# Recognizing a helical face on a Chitinophaga four-helix bundle

An exposed helical surface poses a chemical problem: a partner must cover its nonpolar side chains without stranding the neighboring polar groups away from water. The site studied here, on a PA2169 family four-helix-bundle protein from Chitinophaga, presented aromatic and aliphatic residues alongside acids and bases. The binder was a 93-residue miniprotein.

Target sequence: MLQEDKLVILLNDLVKINNDRIEGYKKAKTATDNADVKALFQHMMNDSVKYVTELNHLLLELGADTGNQDTTFSGKIYRTWMAIKTTLTGTDRYTLFSACEYGEDAVQRAYGDALSSDVPMSYHIREVLGNQREQLKEAHDTIKSYRDVVNQ

Starting binder: SESARTIVRFNFRKALKAFRIMEETGDEEAEKEAKKFLVAAALLLLDMDDDDVEDVLKDFDAEQEGVSEDVLDRFIDFMASILPDAVKRALKQ

Folding the sequences together gives this model.
């Protein structure tokens, strides 16, 4: 496999994980009627849309196809299970934020794996990914904080 | 727990195998088997904490290397279609 092909795969994996994040927060928004929480979830979605746009620009510079709408299988199965669980038992605030935290953990792993890989990438690409990871870490910590605080 | 996670993965593996047989052959017994294993897995998942659910679903995903995404997508759709009613019936017992 060519080195450029490995970088394209890596970037597409990050697009897919951000698509998972968008879908996860879209579902989470419909599971609450708290306006402040909906606004938080919308903000999280908007951030991932921005990250996908940035990743697609990198892919375009590499001459690769852009606009990948796929999500990961682990994201699909988790979201499906959570929908089933909600139908069976309902949901509460802790469960809702736990689902979001699952998604944030998966994102942190994906970016960690990408940035720790031995796939050659330019300083520009590494900087874009590093900045996205840093912003996503803040989001992860925010969601974990909401989950750990027992309030509405 | 480690035991519950192992049992859930076992049931998911069996369900997927039966689901593939059902799709290939139309065998009604394969459909019943897939449903049975999915219900068993779901009942355990309902009692598991969030960290264990995350681990078992991640591990099941990792076990599916070589299975096409189309098959996995249809399996997920099947799970979604049958589990709400089937689990409700099982919990009444």
């Amino acid at each position: 496999m060519l080195q450029e092909d490995k970088l394209v795969i890596l970037l597409n994996d990050l697009v897919k994980i951000n698509n998972d994040r968008i879908e996860g927060y879209k579902k989470a928004k419909t599971a609450t009627d708290n306006a402040d929480v909906k606004a938080l979830f919308q903000h999280m979605m908007n951030d991932s849309v921005k990250y996908v746009t940035e990743l697609n620009h990198l892919l375009l510079e590499l001459g690769a196809d852009t606009g990948n709408q796929d999500t990961t299988f682990s994201g699909k199965i988790y979201r499906t299970w959570m929908a089933i669980k909600t139908t069976l038992t309902g949901t509460d605030r802790y469960t809702l934020f736990s689902a979001c935290e699952y998604g944030e953990d998966a994102v942190q792993r994906a970016y960690g794996d990408a940035l720790s890989s031995d796939v050659p990438m330019s300083y520009h690409i590494r900087e874009v990914l590093g900045n996205q990871r840093e912003q996503l870490k803040e989001a992860h910590d925010t969601i974990k904080s909401y989950r750990d605080v027992v309030n509405q | 727990s480690e035991s519950a996670r192992t049992i859930v993965r076992f049931n998911f593996r069996k369900a997927l195998k039966a689901f593939r047989i059902m799709e290939e052959t139309g065998d009604e017994e394969a459909e019943k088997e897939a449903k049975k294993f999915l219900v068993a897995a779901a009942l355990l998942l309902l009692d598991m904490d969030d960290d264990d659910v995350e681990d078992v679903l991640k591990d099941f995903d990792a076990e599916q290397e070589g299975v096409s995404e189309d098959v996995l997508d249809r399996f997920i759709d099947f799970m979604a279609s049958i589990l709400p009613d089937a689990v409700k019936r099982a919990l009444k017992q």

All structures were computed, as was every verdict on whether a change helped, hurt or preserved binding; nothing was measured. Each trial was compared with the parent sequence, the best design up to that point.

In the starting model, binder helix 2 lay against the target's Trp81 and Leu88. Helix 3 ran from the target's Phe73 toward Ser98 and Tyr102, while helix 4 followed the ridge from Phe73 to Leu88.

## The middle of helices 3 and 4

In trial 1, Met79Asp was predicted to impair binding severely. The binder's methionine had rested against the target's Thr80, and the variant could not be placed reliably on the target. A short carboxylate probably made a poor substitute for a flexible nonpolar chain, since it is costly to remove from water.

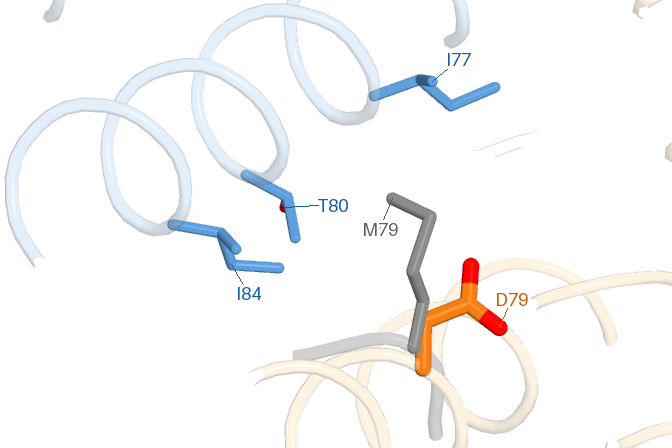
Met79Asp near the target's Ile77, Thr80 and Ile84, with the old side chain in gray, the new one in orange and target residues in blue. Throughout, dashed lines are the polar contacts of just the one model drawn; the description keeps to bonds found in a majority of the models.

Trial 2 combined Leu46Ile, Asp50Glu and Leu57Glu, and was far inferior by the score. In the parent sequence, Leu46 touched the target's Trp81 and Leu88, Asp50 hydrogen-bonded to its Ser98, and Leu57 lay against its Ile77 and Tyr78. No dependable complex emerged. Putting a charge in place of Leu57 was a plausible cause, although this trial could not separate the changes.

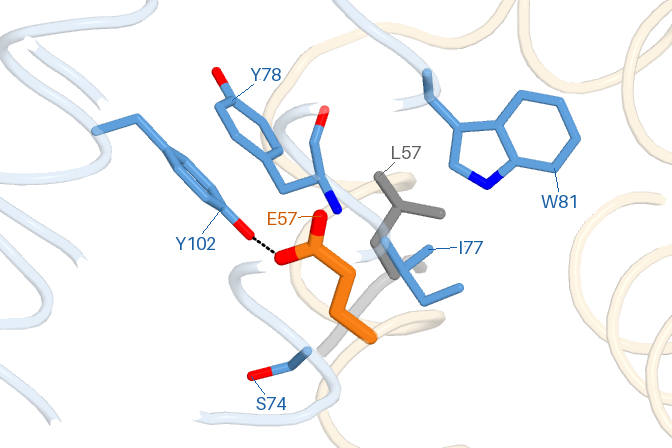
Leu57Glu with the target's Ser74, Ile77, Tyr78, Trp81 and Tyr102.

The variant of trial 3, carrying Glu54Asp, Leu57Arg and Leu72Asn, was expected to be a much weaker binder. Glu54 had lain against the target's Tyr102, near its acidic Glu101 and Asp105, while Leu72 had covered its Phe73. The variant's position was uncertain. Exchanging both leucines for polar residues may have removed too much nonpolar surface.

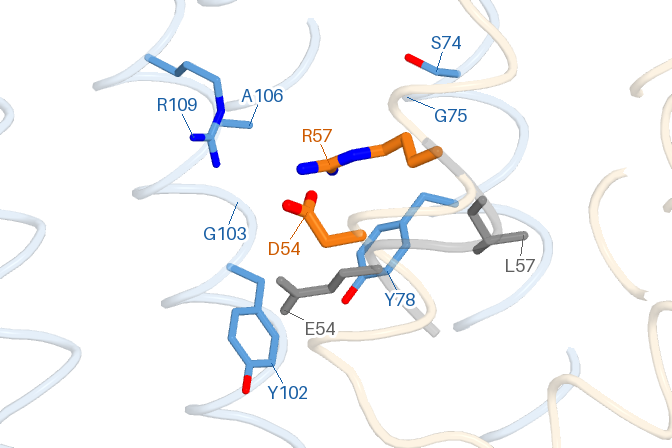
Leu57Arg and Glu54Asp near the target's Ser74, Tyr78, Tyr102 and Arg109.

Trial 4 made Leu57Glu alone, which was predicted to destabilize the complex greatly. Again no trustworthy arrangement was found, so this change was enough to produce a loss like that in trial 2. Together with the arginine variant, it suggested that the target's Ile77 and Tyr78 called for a hydrocarbon partner.

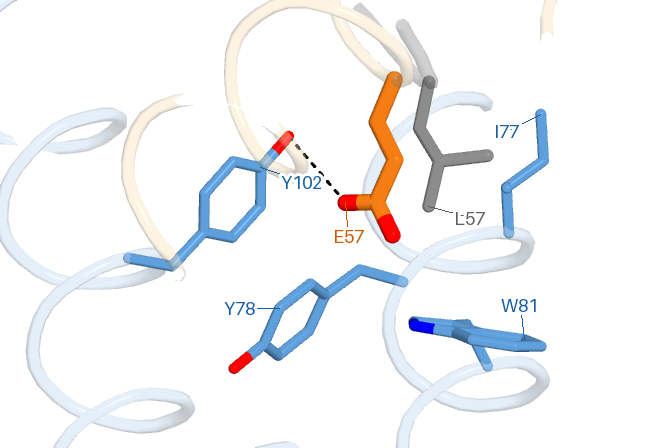
Leu57Glu beside the target's Ile77, Tyr78, Trp81 and Tyr102.

## The target's Tyr102 and the ridge from Thr80 to Leu88

Glu54Phe, Leu83Phe and Lys88Arg, introduced together in trial 5, were predicted to impair binding. Phe54 kept the contact with the target's Tyr102, reached its Ala106 and removed an acid from an acidic neighborhood. Phe83 and Arg88 retained their predecessors' partners, the target's Ile84 and Leu88 respectively, and the binder's Val53 gained contact with Tyr78. These apparently favorable contacts did not explain the decline.

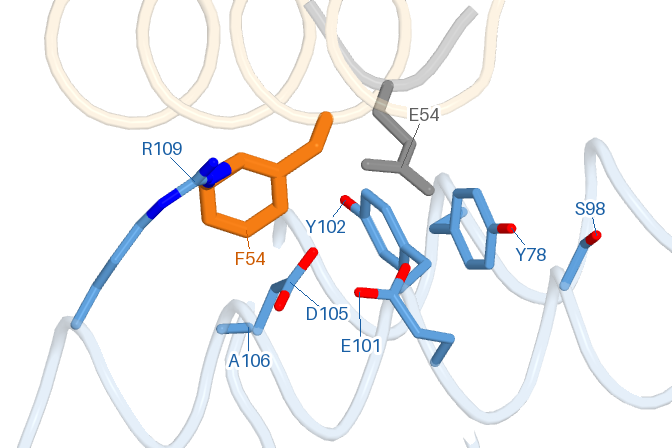
Glu54Phe among the target's Glu101, Tyr102, Asp105, Ala106 and Arg109.

In trial 6, Leu83Tyr proved inferior by the score. Leucine had met the target's Ile84; tyrosine met both Ile84 and Trp81, and the binder's Met79 now touched the target's Ile77. Broader contact did not mean a better fit, perhaps because a rigid ring suited this space less well than a branched aliphatic chain.

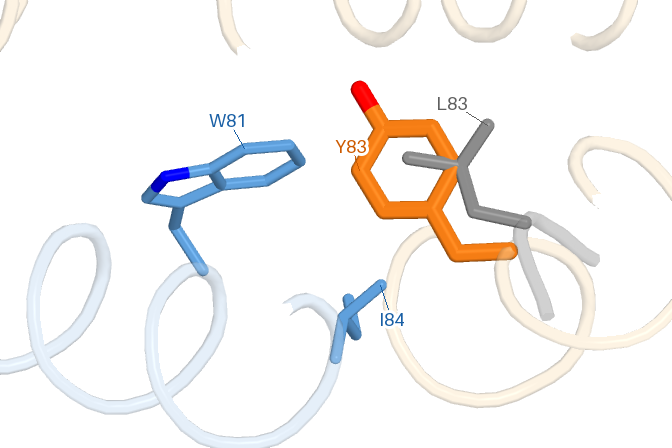
Leu83Tyr against the target's Trp81 and Ile84.

Leu83Phe, alone in trial 7, was expected to give a far weaker binder. The contact with the target's Ile84 gave way to an unresolved binding mode. Every variant with a ring at binder position 83 had lost ground, pointing to shape more than to tyrosine's hydroxyl. Why the same phenylalanine cost less in the company of trial 5's other changes remained unclear.

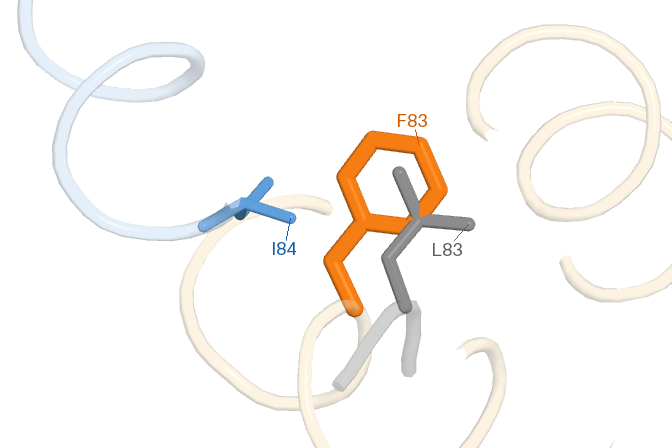
Leu83Phe next to the target's Ile84.

Trial 8 introduced Met79Asn and was predicted to destabilize the complex. Methionine's contact with the target's Thr80 was given up without a reliable new structure to inspect. The neutral amide fared less badly than aspartate, suggesting that charge worsened a more basic problem of lost reach and nonpolar surface.

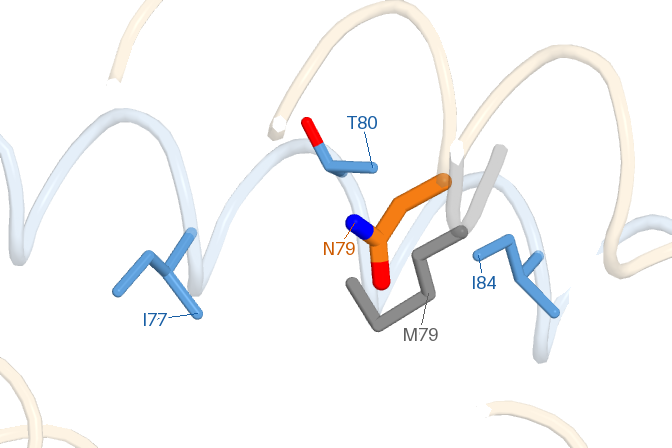
Met79Asn with the target's Ile77, Thr80 and Ile84.

## Around the target's Phe73 and Lys76

Trial 9 brought together Leu46Ile, Asp61Phe and Asp73Tyr, giving what was expected to be a weaker binder. Ile46 still met the target's Trp81 and Leu88. Phe61 kept contact with the target's Phe73 but exchanged Ser74 for Ile77, and Tyr73 lay against Phe73 and Lys76, replacing aspartate's salt bridge to that lysine.

Elsewhere, the binder's Val53 and Pro84 gained the target's Trp81 and Thr87, respectively, and its Glu54 moved away from Asp105. However, Leu57 lost the target's Tyr78 and Phe60 lost its Ile77. The missing ion pair and disturbed central packing may have outweighed the additions.

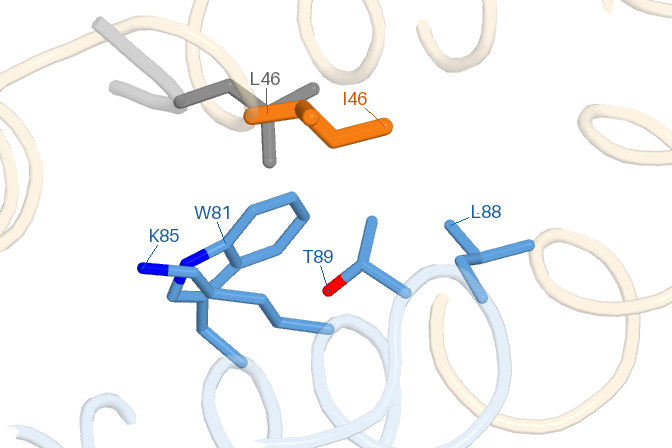
Leu46Ile near the target's Trp81, Lys85, Leu88 and Thr89.

In trial 10, Asp61Gln, Leu72Tyr and Pro84Ser were predicted to impair binding sharply. The binder's Asp61 and Leu72 had both bordered the target's Phe73, while Pro84 only grazed its Thr87 and Leu88. The variant had no convincing placement. Crowding near Phe73 or altered backbone preferences without proline could have contributed.

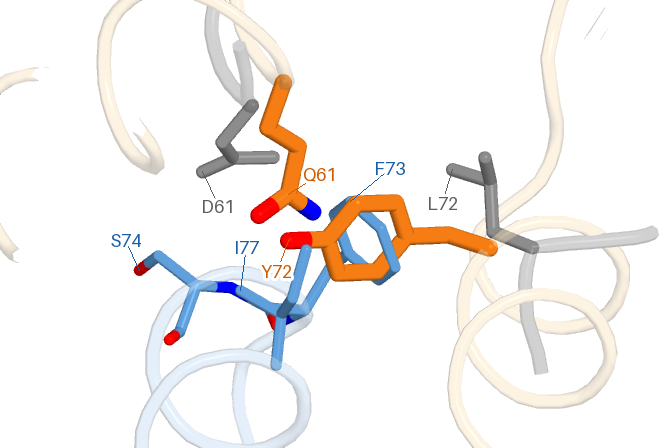
Asp61Gln and Leu72Tyr near the target's Phe73, Ser74 and Ile77, with the variant laid onto the parent sequence's pose.

Asp61Gln, Asp73Tyr and Pro84Ala made trial 11 greatly inferior by the score. The binding mode was again uncertain. These changes removed the acid beside the target's Ser74, the acid paired with its Lys76, and the binder's proline, so no single loss could be blamed.

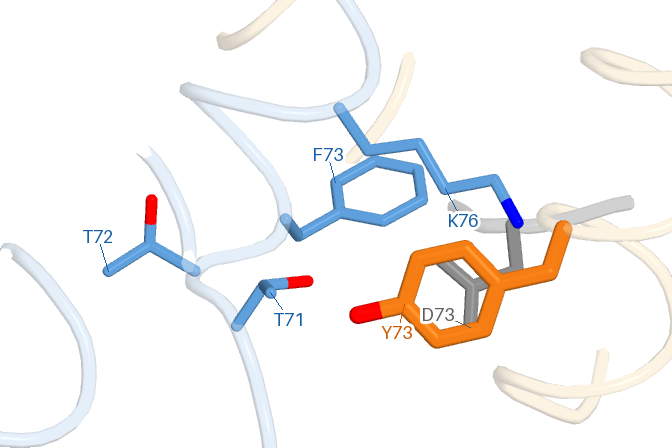
Asp73Tyr with the target's Thr71, Thr72, Phe73 and Lys76.

Trial 12, comprising Val53Trp, Ile76Met and Met79Leu, was predicted to destabilize the complex severely. Val53 had skimmed the target's Tyr78 and Trp81, Ile76 had nestled among its Phe73, Lys76, Ile77 and Thr80, and Met79 had adjoined Thr80. No secure model resulted. All the replacements were hydrophobic, which suggested a problem of shape, possibly the bulk of tryptophan.

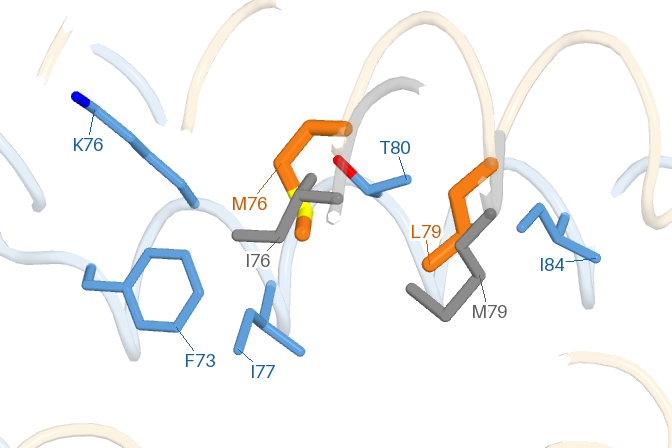
Ile76Met and Met79Leu along the target's Phe73, Lys76, Ile77, Thr80 and Ile84.

## The target's Tyr78 and Trp81, and the flanks of helix 4

In trial 13, Leu57Ile was predicted to improve binding. Isoleucine preserved leucine's contacts with the target's Ile77 and Tyr78 and added Ser74. The binder's Gln64 also reached the target's Phe73, and its Pro84 settled against Ile84. Moving the branch closer to the backbone apparently refined the fit while keeping the hydrocarbon character that glutamate and arginine lacked. This variant became the parent sequence.

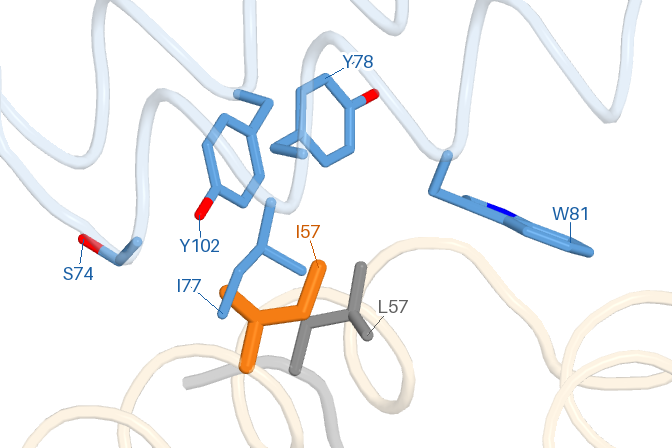
Leu57Ile among the target's Ser74, Ile77, Tyr78, Trp81 and Tyr102.

Leu45Met, in trial 14, left predicted binding essentially unchanged. Both side chains rested on the target's Trp81, whose broad indole ring seemed to accept either nonpolar shape. The change was not retained.

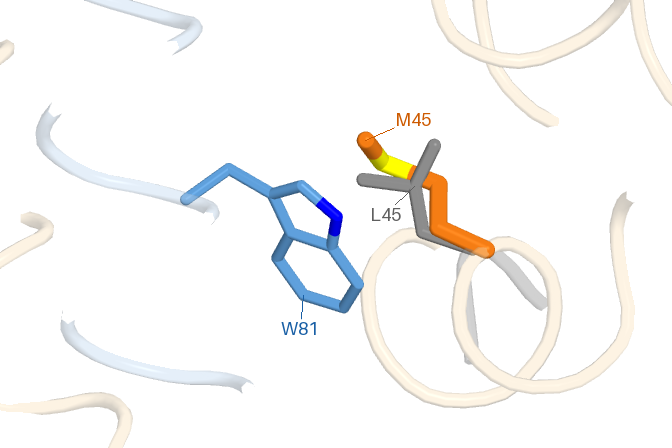
Leu45Met against the target's Trp81.

Trial 15 combined Leu45Met with Glu69Thr and Leu72Lys, and was superior by the score. Met45 again met the target's Trp81. Thr69 made no persistent contact, giving up glutamate's salt bridge to the target's Lys16 but also its proximity to the like-charged Asp70. Lys72 stayed against the target's Phe73, presumably through its methylene groups. The binder's Phe75 gained contact with that ring, while Ala42 lost its packing on the target's Trp81 and Ile76 lost Thr80.

Since Leu45Met alone had been neutral, the gain probably involved position 69 or 72, perhaps through relief of charge repulsion. All three changes entered the parent sequence.

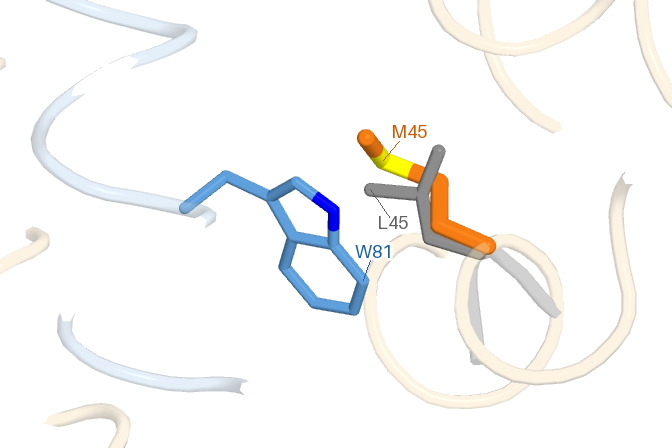
Leu45Met beside the target's Trp81.

With Phe12Tyr, Asp73Tyr and Pro84Phe, the design in trial 16 was expected to be a much weaker binder. Phe12 had only brushed the target's Ile77, Asp73 had paired with its Lys76, and Pro84 had touched its Ile84. The variant could not be positioned with confidence. Every design containing Asp73Tyr had declined, consistent with a useful salt bridge, although that change was never tested alone.

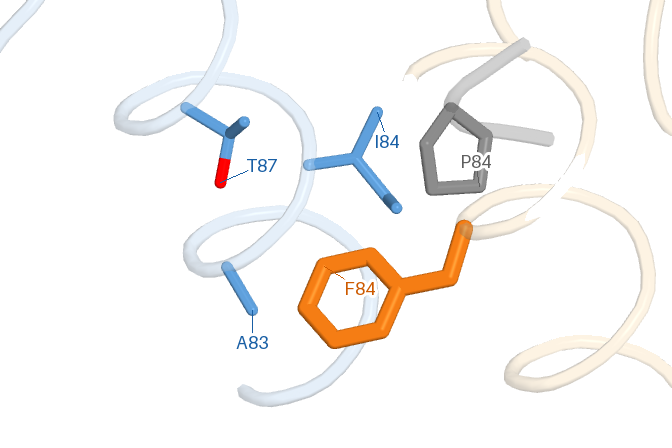
Pro84Phe near the target's Ala83, Ile84 and Thr87.

In trial 17, Ala42Val was predicted to stabilize the complex. Alanine had scarcely reached the target's Trp81, whereas valine packed against it, its added methyl groups plausibly closing a small gap. The binder's Asp50 also gained a hydrogen bond to the target's Tyr94, though Pro84 lost contact with Ile84. Valine was carried into the parent sequence.

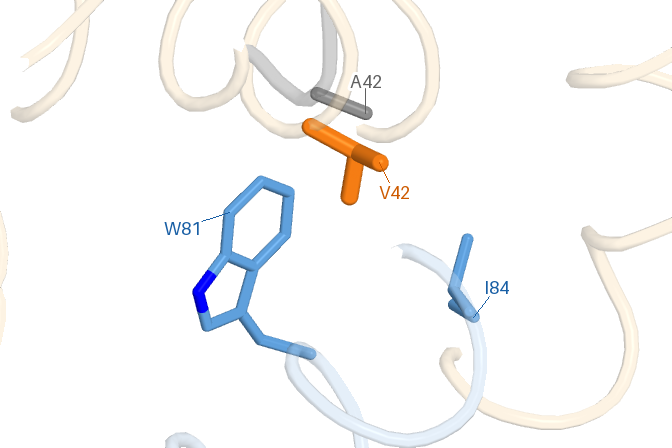
Ala42Val with the target's Trp81 and Ile84.

## The edge beside the target's Arg109

Lys58Gln, in trial 18, was predicted to impair binding. Lysine had lain alongside the target's Arg109; glutamine kept that contact and added a hydrogen bond to its Tyr102. Meanwhile, the binder's Val53 lost contact with the target's Tyr78. An exposed hydrogen bond, competing with water, may have been poor compensation for that packing.

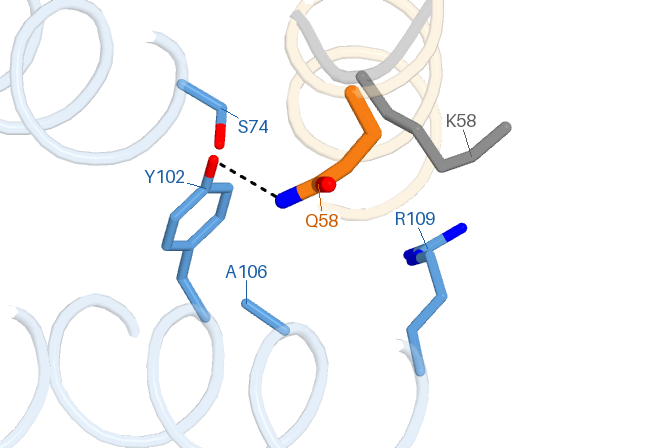
Lys58Gln near the target's Ser74, Tyr102, Ala106 and Arg109.

## The interface as a whole

The best design came from trial 17 and carried Ala42Val, Leu45Met, Leu57Ile, Glu69Thr and Leu72Lys. Its interface was modelled with confidence, and it was expected to be a far stronger binder than the starting design.

Final binder: SESARTIVRFNFRKALKAFRIMEETGDEEAEKEAKKFLVAAVLLMLDMDDDDVEDVIKDFDAEQEGVSTDVKDRFIDFMASILPDAVKRALKQ

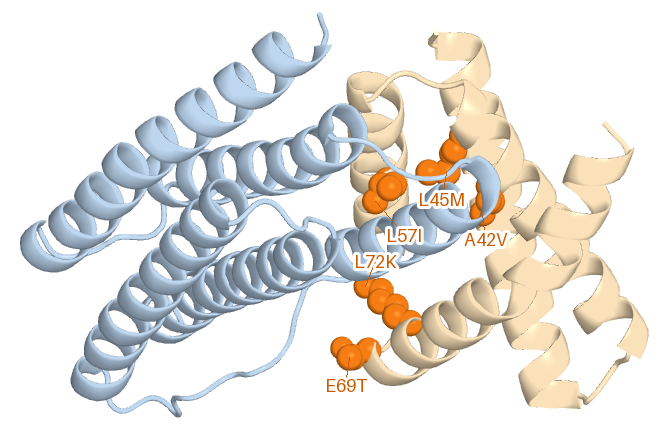
The whole final complex, with the target in pale blue, the binder in pale orange and side chains that differ from the start as orange spheres.

The predictions favored closely fitted nonpolar side chains over the target's Phe73, Ile77, Tyr78, Trp81 and Ile84. On the binder, the clearest preferences were isoleucine at 57, valine at 42, methionine over a short polar residue at 79, and leucine over an aromatic ring at 83. Position 45 accepted leucine or methionine. Leu46, Val53, Phe60, Phe75 and Ile76 completed the modelled core.

Around that core, the favored design paired the binder's Asp50 with the target's Tyr94, Ser98 and Arg147, Glu54 with Arg109, Asp61 with Ser74, and Asp73 with Lys76, although none of these acids was tested singly. Lysine was preferred to glutamine at binder position 58, and Thr69 and Lys72 were favored as part of a combination. The predictions argued against charge at 57, short polar groups at 79, rings at 83, and adding bulk or hydrogen bonds at the expense of the central packing.